# Side-chain swaps in a minibinder against a response regulatory domain

A phenylalanine on one of the target's helices stands out at this site, with side chains from two helices of the starting binder gathered around it. The target is a response regulatory domain-containing protein from Limisphaerales, and the binder is an 85-residue minibinder.

Target sequence: MAYELEFFSLTDKPALVAVSTLEWQARVLGVLDSMGYKIHVAQNHQDFINRFTQFMYQIVVIEELFDCTKPEENQALQFVQNLPMNMRRHAVIILLSDRFTTMSPMHAFAQSVHAVIASSEFNMLEPLFQRVINDNNLFLAPFRQASEQVAQSRSE

Starting binder: EDAKEKFEKDIEKLKEKGLLDEDDVLFYKVLIKSFYEKYGKEKLEQAYEFYKKAIEKFSKQGKKLTANSIFFLIMAIFIIEKSYV

A model of the two together, with the target as the first chain:
């Protein structure tokens, strides 16, 4: 088991995995473990929501059919899709689905996630996860700089 | 009026509609400025046209713009689809 149910330390890299397909879960857990993440595994939609609201996960991996048989039944995915950005900006959200083209920005945009990855590309999960993380960091760098400038002006 | 000014005005209009707060506007204006300085006017014009077409397509599908949809659309345009900022 490459996950913990307990508290994270300040140096931990928290990850949340919501995947029902056992082969997919095993691959995701192995990759995240090799990347140094401490992994929590969601058991169902409610467990996902509880964990996501309690911990500041850096990366979240959701299977489109997690705990359901139809995409529209995935309450975990709907939860993150409908969260205000200030409540989810800390987390990279990755959707696993064979309905989309891997790393298609327009597919990711339409799903309100950082990236979509199809199972045909699961042999590349580590470099793909790293690319999503890097792209998100580059995108957010000006935001973090701008937020710091506003906070400094208000403190003066 | 050039694409930088048009894009910045569109961002301000989204704030007027309540879709963006002041920090969002600052962030997106910084992104637009950085893109313009790095890649020039012609590349920004292409990015702006893509932004406008994506908004139109999204609207034709009956979907409402939200802060999240704007966030990922801009990410797709600036970081993933055309270039990094």
């Amino acid at each position: 088991m490459a996950y913990e149910l307990e508290f994270f330390s300040l140096t931990d890299k928290p990850a949340l995995v919501a995947v029902s397909t056992l082969e997919w879960q095993a691959r995701v857990l192995g990759v995240l473990d090799s990347m140094g993440y401490k992994i929590h595994v969601a058991q169902n939609h409610q467990d996902f929501i509880n964990r996501f609201t309690q911990f500041m996960y850096q990366i979240v991996v959701i299977e489109e059919l997690f705990d359901c048989t139809k995409p529209e039944e995935n309450q975990a995915l709907q939860f993150v899709q409908n969260l205000p950005m200030n409540m989810r900006r800390h987390a990279v959200i990755i959707l696993l689905s064979d309905r989309f083209t891997t790393m298609s920005p327009m597919h990711a945009f339409a799903q309100s996630v950082h990236a979509v990855i199809a199972s045909s590309e699961f042999n590349m999960l580590e470099p793909l996860f790293q690319r999503v993380i890097n792209d998100n960091n580059l995108f957010l760098a000006p935001f973090r700089q701008a937020s710091e400038q506003v906070a400094q002006s208000r403190s003066e | 009026e050039d694409a930088k000014e048009k894009f910045e005005k569109d961002i301000e209009k989204l704030k007027e509609k309540g879709l963006l707060d002041e920090d969002d506007v600052l962030f997106y204006k910084v992104l637009i400025k950085s893109f313009y300085e790095k890649y020039g006017k012609e590349k920004l014009e292409q990015a702006y046209e893509f932004y406008k077409k994506a908004i139109e397509k999204f609207s034709k599908q009956g979907k409402k713009l939200t802060a999240n949809s704007i966030f990922f659309l801009i990410m797709a345009i600036f970081i993933i689809e055309k270039s990094y900022v």

All structures here are computed, and every verdict on binding is a prediction drawn from a modelled interface, not a measurement. Each candidate makes one swap in the template, the best binder so far.

## Leucine in place of Asn68

Binder Asn68, on helix 4, hydrogen-bonds to the backbone of target Gln81 and Leu83 and rests against Met85. What does leucine do to binding?

It weakens predicted binding, so the template stands. Leucine touches target Gln81 and Met85 but has no polar group for the backbone, which likely explains the loss.

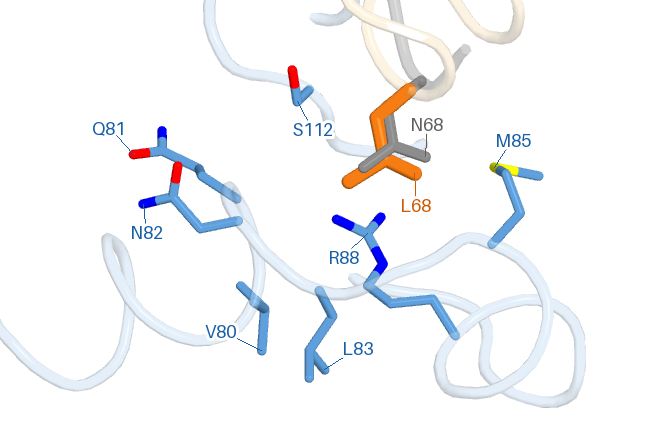
Leucine (orange, new) in place of Asn68 (gray, old), with target residues (blue) including Gln81, Leu83 and Met85. Here and below, any dashes link polar atoms that lie close in one sampled model; some don't hold up in repeat predictions, and the text doesn't count them.

## Phenylalanine in place of Tyr84

Binder Tyr84 sits in a loop with no lasting target contact. Would phenylalanine make a stronger or weaker binder?

Neither; the prediction is comparable, and the template stays. The new ring also stays clear of the target, so the missing hydroxyl probably matters little.

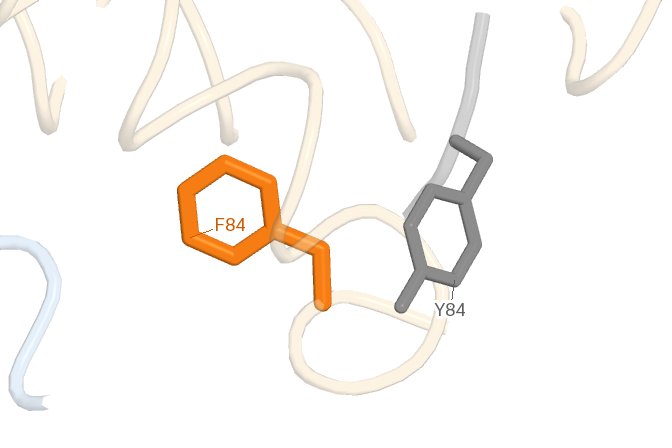
Phenylalanine in place of Tyr84, with the old binder overlaid on the new pose and no target residue near enough to draw.

## Valine in place of Ile79

Binder Ile79, on helix 4, lies against target Asp135 and Phe139. Suppose valine goes in: what happens to binding?

Predicted binding stays put, as does the template. Valine reaches the same partners, suggesting that the extra carbon is dispensable.

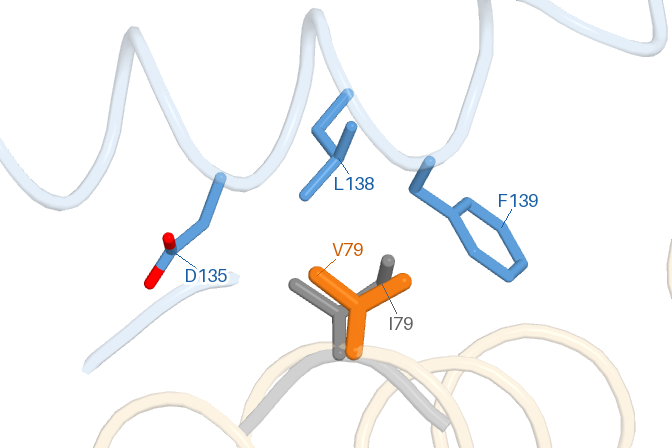
Valine in place of Ile79, beside target Asp135, Leu138 and Phe139.

## Arginine in place of Ile79

Arginine would bring a positive charge to that same spot by target Asp135 and Phe139. Is it worth it?

Not for binding; no change is expected, and Ile79 stays. Arginine forms a salt bridge with target Asp135 and a hydrogen bond to the His114 backbone, but leaves Phe139. The polar gains may simply offset the lost packing.

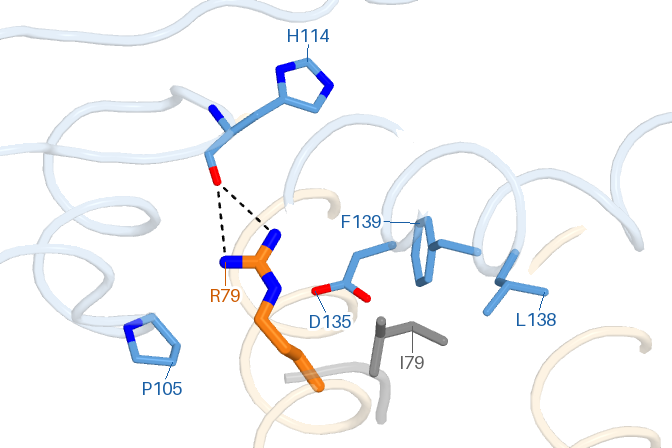
Arginine in place of Ile79, with target His114, Asp135 and Phe139.

## Valine in place of Phe72

Binder Phe72, on helix 4, nestles among target Met85, Arg88, Phe109, Ser112, Val113 and His114. Would one expect valine to bind less well?

Yes, weaker binding is predicted, and the template stands. Valine touches only target Ala108, Phe109 and Val113, and is probably too small to fill the pocket.

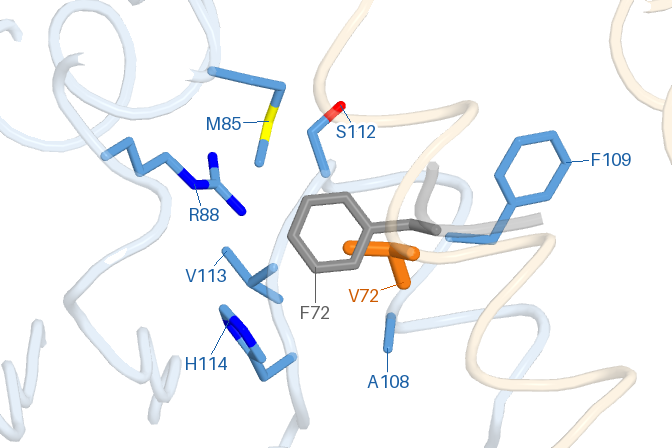
Valine in place of Phe72, among target residues including Ala108, Phe109 and Val113.

## Methionine in place of Phe71

Binder Phe71, on helix 4, contacts target Met85, Phe139 and Leu140. What does methionine do to binding?

It lowers predicted binding and is dropped. Methionine misses target Leu140, while binder Asn68 and Phe72 lose Met85 and binder Ile74 loses Phe139. A broad, rigid ring seems to organize this patch better than a flexible chain.

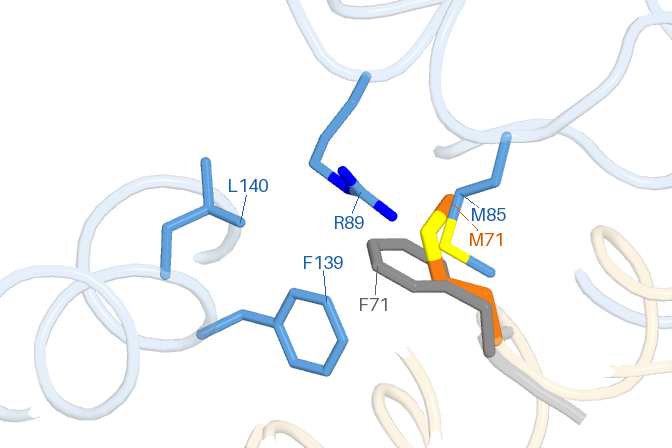
Methionine in place of Phe71, near target Met85, Phe139 and Leu140.

## Aspartate in place of Phe72

Aspartate would replace the binder ring that spans the pocket from target Met85 to His114. Is the result a stronger or weaker binder?

Far weaker, by prediction, so Phe72 stays. The model finds no reliable placement for this candidate, leaving no contacts to read. Burying a small, charged group where a ring fits is plausibly costly.

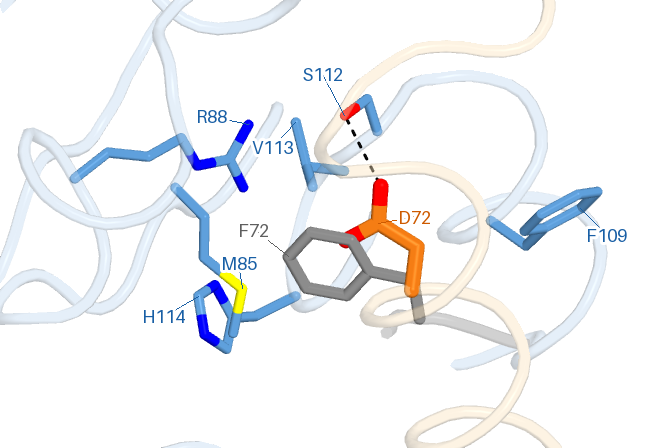
Aspartate in place of Phe72, with target Met85, Arg88, Phe109 and His114.

## Glycine in place of Ser34

Binder Ser34, on helix 2, makes no consistent target contact. If glycine goes in, what happens to binding?

Predicted binding increases, and this candidate becomes the template. Glycine only grazes target Pro142. Removing the side chain may let the helices settle closer, but the contacts do not establish why it helps.

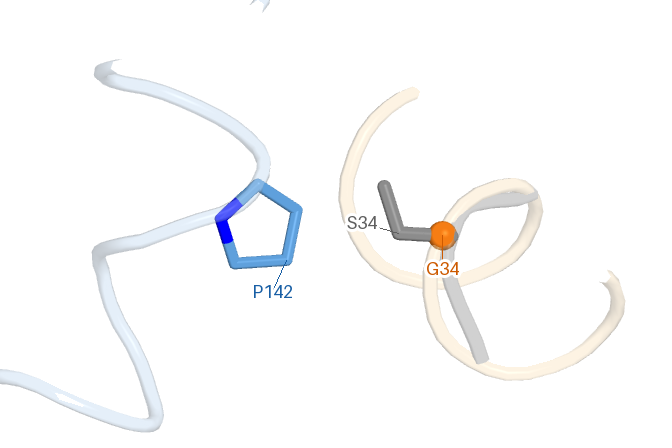
Glycine in place of Ser34 near target Pro142, with the old binder overlaid on the new pose.

## Isoleucine in place of Leu31

In the new template, binder Leu31 on helix 2 leans on target Phe139 and Pro142. Is isoleucine worth trying?

Probably, yes. A gain is predicted, and Ile31 joins Gly34 in the template. Its partners are unchanged, and binder Phe72 even loses target Met85, so the contacts do not explain the gain. The different branching may fit better.

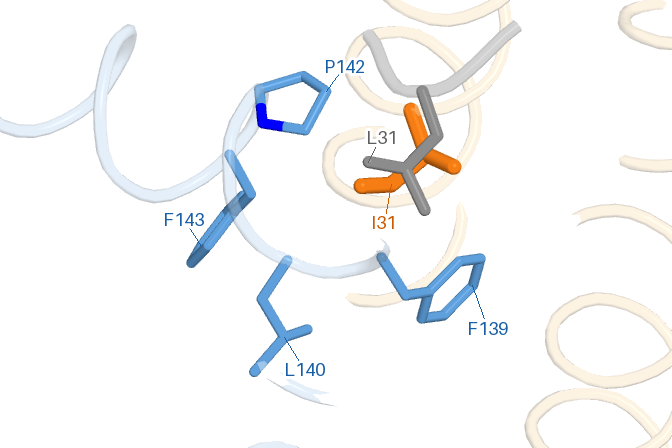
Isoleucine in place of Leu31, beside target Phe139 and Pro142.

## Threonine in place of Ile74

Binder Ile74, on helix 4, touches target Phe139. Should threonine be expected to bind less well than the template?

Yes, weaker binding is anticipated, so Ile74 stays. Threonine still reaches target Phe139, but a smaller side chain bearing a hydroxyl is likely a poorer neighbour for the nonpolar ring.

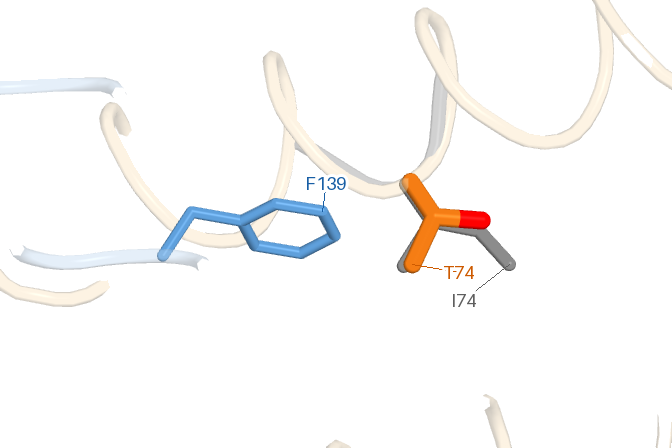
Threonine in place of Ile74, next to target Phe139.

## Valine in place of Ala76

Binder Ala76, on helix 4, just brushes target Pro105. What does valine do to binding?

Nothing notable; predicted binding holds steady, and the template is unchanged. Valine makes fuller contact with target Pro105, perhaps offset by its lower preference for helices.

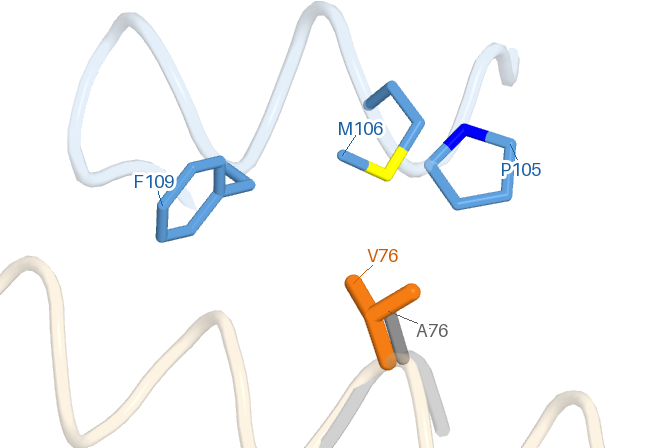
Valine in place of Ala76, near target Pro105, Met106 and Phe109.

## Valine in place of Leu73

Binder Leu73, on helix 4, rests on target Phe109. With valine, would you call the binder stronger or weaker?

Weaker, the model predicts, and Leu73 remains. Valine still touches target Phe109, though the shorter side chain may cover the ring less well.

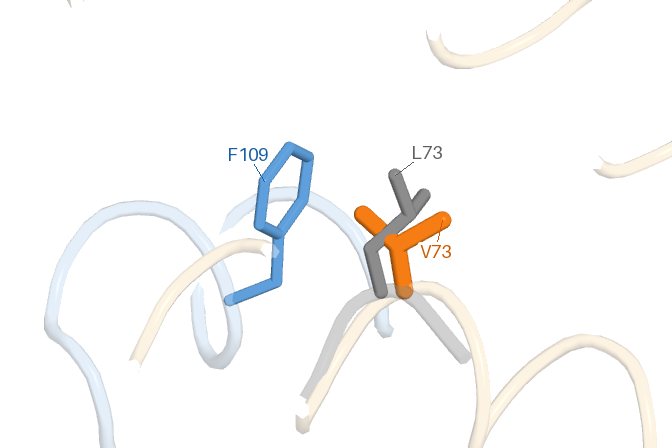
Valine in place of Leu73, beside target Phe109.

## Arginine in place of Asp23

Binder Asp23, on helix 2, forms a salt bridge with target Arg89. What happens if arginine reverses the charge?

Binding is predicted to stay level, and the template stands. The bridge disappears and arginine only skims target Asn86, suggesting that this charge pair contributes little.

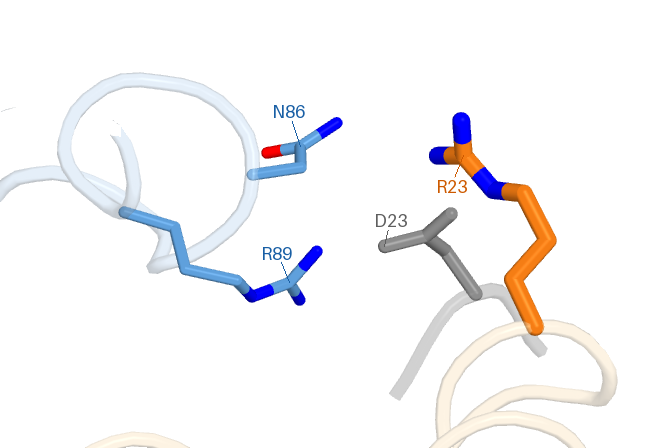
Arginine in place of Asp23, with target Asn86 and Arg89.

## Tyrosine in place of Phe27

Binder Phe27, on helix 2, contacts target Arg89, Phe139, Leu140 and Phe143. Is tyrosine's added hydroxyl worth having?

Probably not; binding is predicted to fall sharply, so Phe27 stays. Tyrosine hydrogen-bonds to the backbone of target Phe139 and still touches Phe139 and Phe143, but loses Arg89 and Leu140. Binder Asp24 and Phe71 also lose Arg89. Accommodating the hydroxyl may displace the ring and its neighbours.

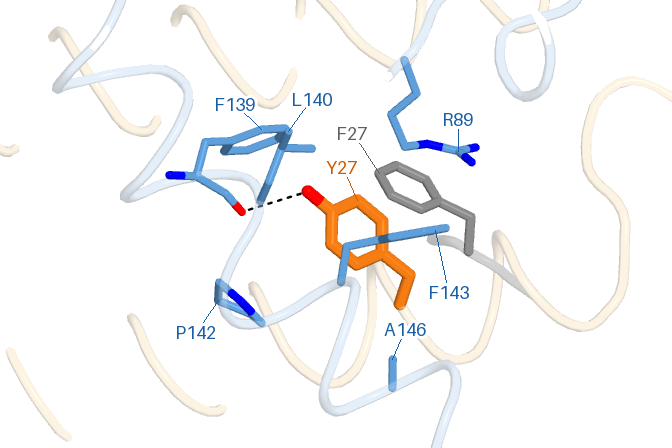
Tyrosine in place of Phe27, among target Arg89, Phe139, Leu140 and Phe143.

## Tryptophan in place of Phe72

In this template, binder Phe72 touches target Arg88, Phe109, Ser112, Val113 and His114. Would one anticipate poorer binding with tryptophan?

Yes, much poorer binding is predicted, and the swap is dropped. Tryptophan keeps those partners, adds target Met85 and hydrogen-bonds to the Ser112 backbone. However, binder Val30 loses target Phe143, Ile31 loses Pro142 and Asn68 loses Met85. The larger ring may lever the binder out of position. With valine and aspartate also faring worse, the pocket appears sized for phenylalanine.

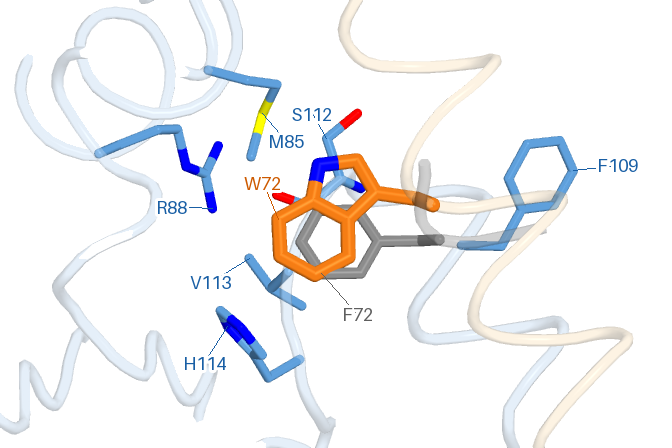
Tryptophan in place of Phe72, with target Met85, Arg88, Phe109 and Ser112.

## Proline in place of Ala67

Binder Ala67, on helix 4, makes glancing contact with target Met85. What does proline do to binding?

Little, according to the prediction, so the template stays. Proline has no lasting target contact, and gains and losses elsewhere may cancel. Its position near the helix's start probably makes it tolerable.

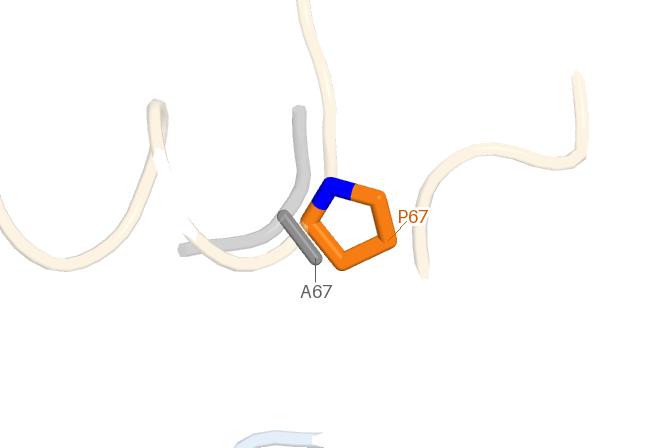
Proline in place of Ala67, with no target residue near enough to draw.

## Histidine in place of Phe58

Binder Phe58, on helix 3, lies against target Phe109. Would histidine give a stronger or weaker binder?

Neither; predicted binding is comparable, and Phe58 is retained. Histidine keeps the contact, so a smaller, more polar ring apparently serves here.

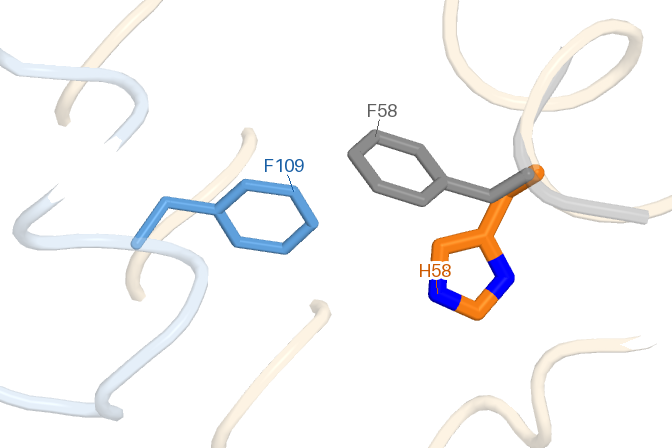
Histidine in place of Phe58, beside target Phe109.

## Threonine in place of Asn68

Binder Asn68 now hydrogen-bonds to the backbone of target Val80, Gln81 and Leu83 and touches Met85. Suppose threonine replaces it: what happens?

Predicted binding increases, and this becomes the template. Threonine bonds only to the target Leu83 backbone and keeps Met85. Binder Phe72, Ala76 and Ile80 gain target Met85, Pro105 and Met106 respectively, though helix 2 loses some contacts. Unlike leucine, threonine preserves a backbone anchor, and its compactness may seat helix 4 better.

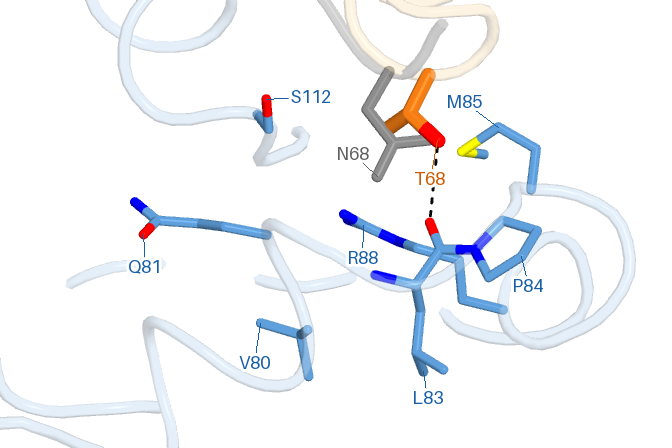
Threonine in place of Asn68, with target Val80, Gln81, Leu83 and Met85.

## What this target wants from a binder

The best design carries Ile31, Gly34 and Thr68. It is predicted to bind far better than the start, with a confidently modelled interface.

Final binder: EDAKEKFEKDIEKLKEKGLLDEDDVLFYKVIIKGFYEKYGKEKLEQAYEFYKKAIEKFSKQGKKLTATSIFFLIMAIFIIEKSYV

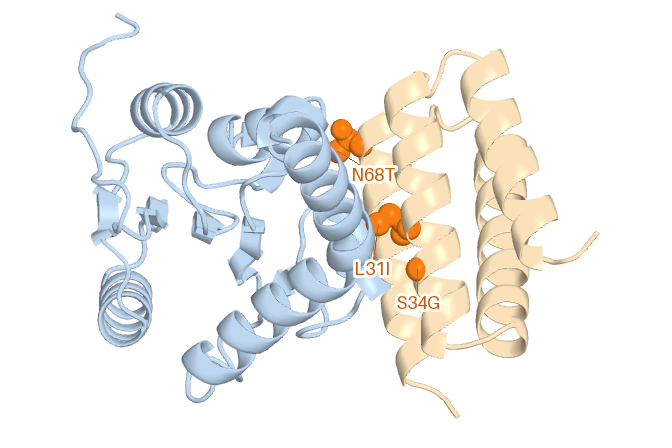
The final complex, with the target pale blue, the binder pale orange and the changed side chains as orange spheres.

The predictions favor a largely nonpolar interface built on binder helices 4 and 2. They prefer phenylalanine at binder position 72, in the pocket by target Phe109 and His114, and at 71 and 27, around target Leu140. They favor full-sized aliphatic side chains against the target's rings: Ile31 and Ile74 on Phe139, and Leu73 on Phe109. Position 68 does best with a compact hydrogen-bonder facing the target Leu83 backbone, and position 34 does better as glycine than serine.

Binder positions 23, 58, 67, 76, 79 and 84 tolerate the swaps tried, without predicted gain. The predictions argue against shrinking, enlarging or charging Phe72, adding a hydroxyl to Phe27, making position 71 flexible, trimming 73 or 74, and removing the polar group at 68. In these models, a new hydrogen bond or salt bridge does not pay when it comes at the expense of nonpolar fit.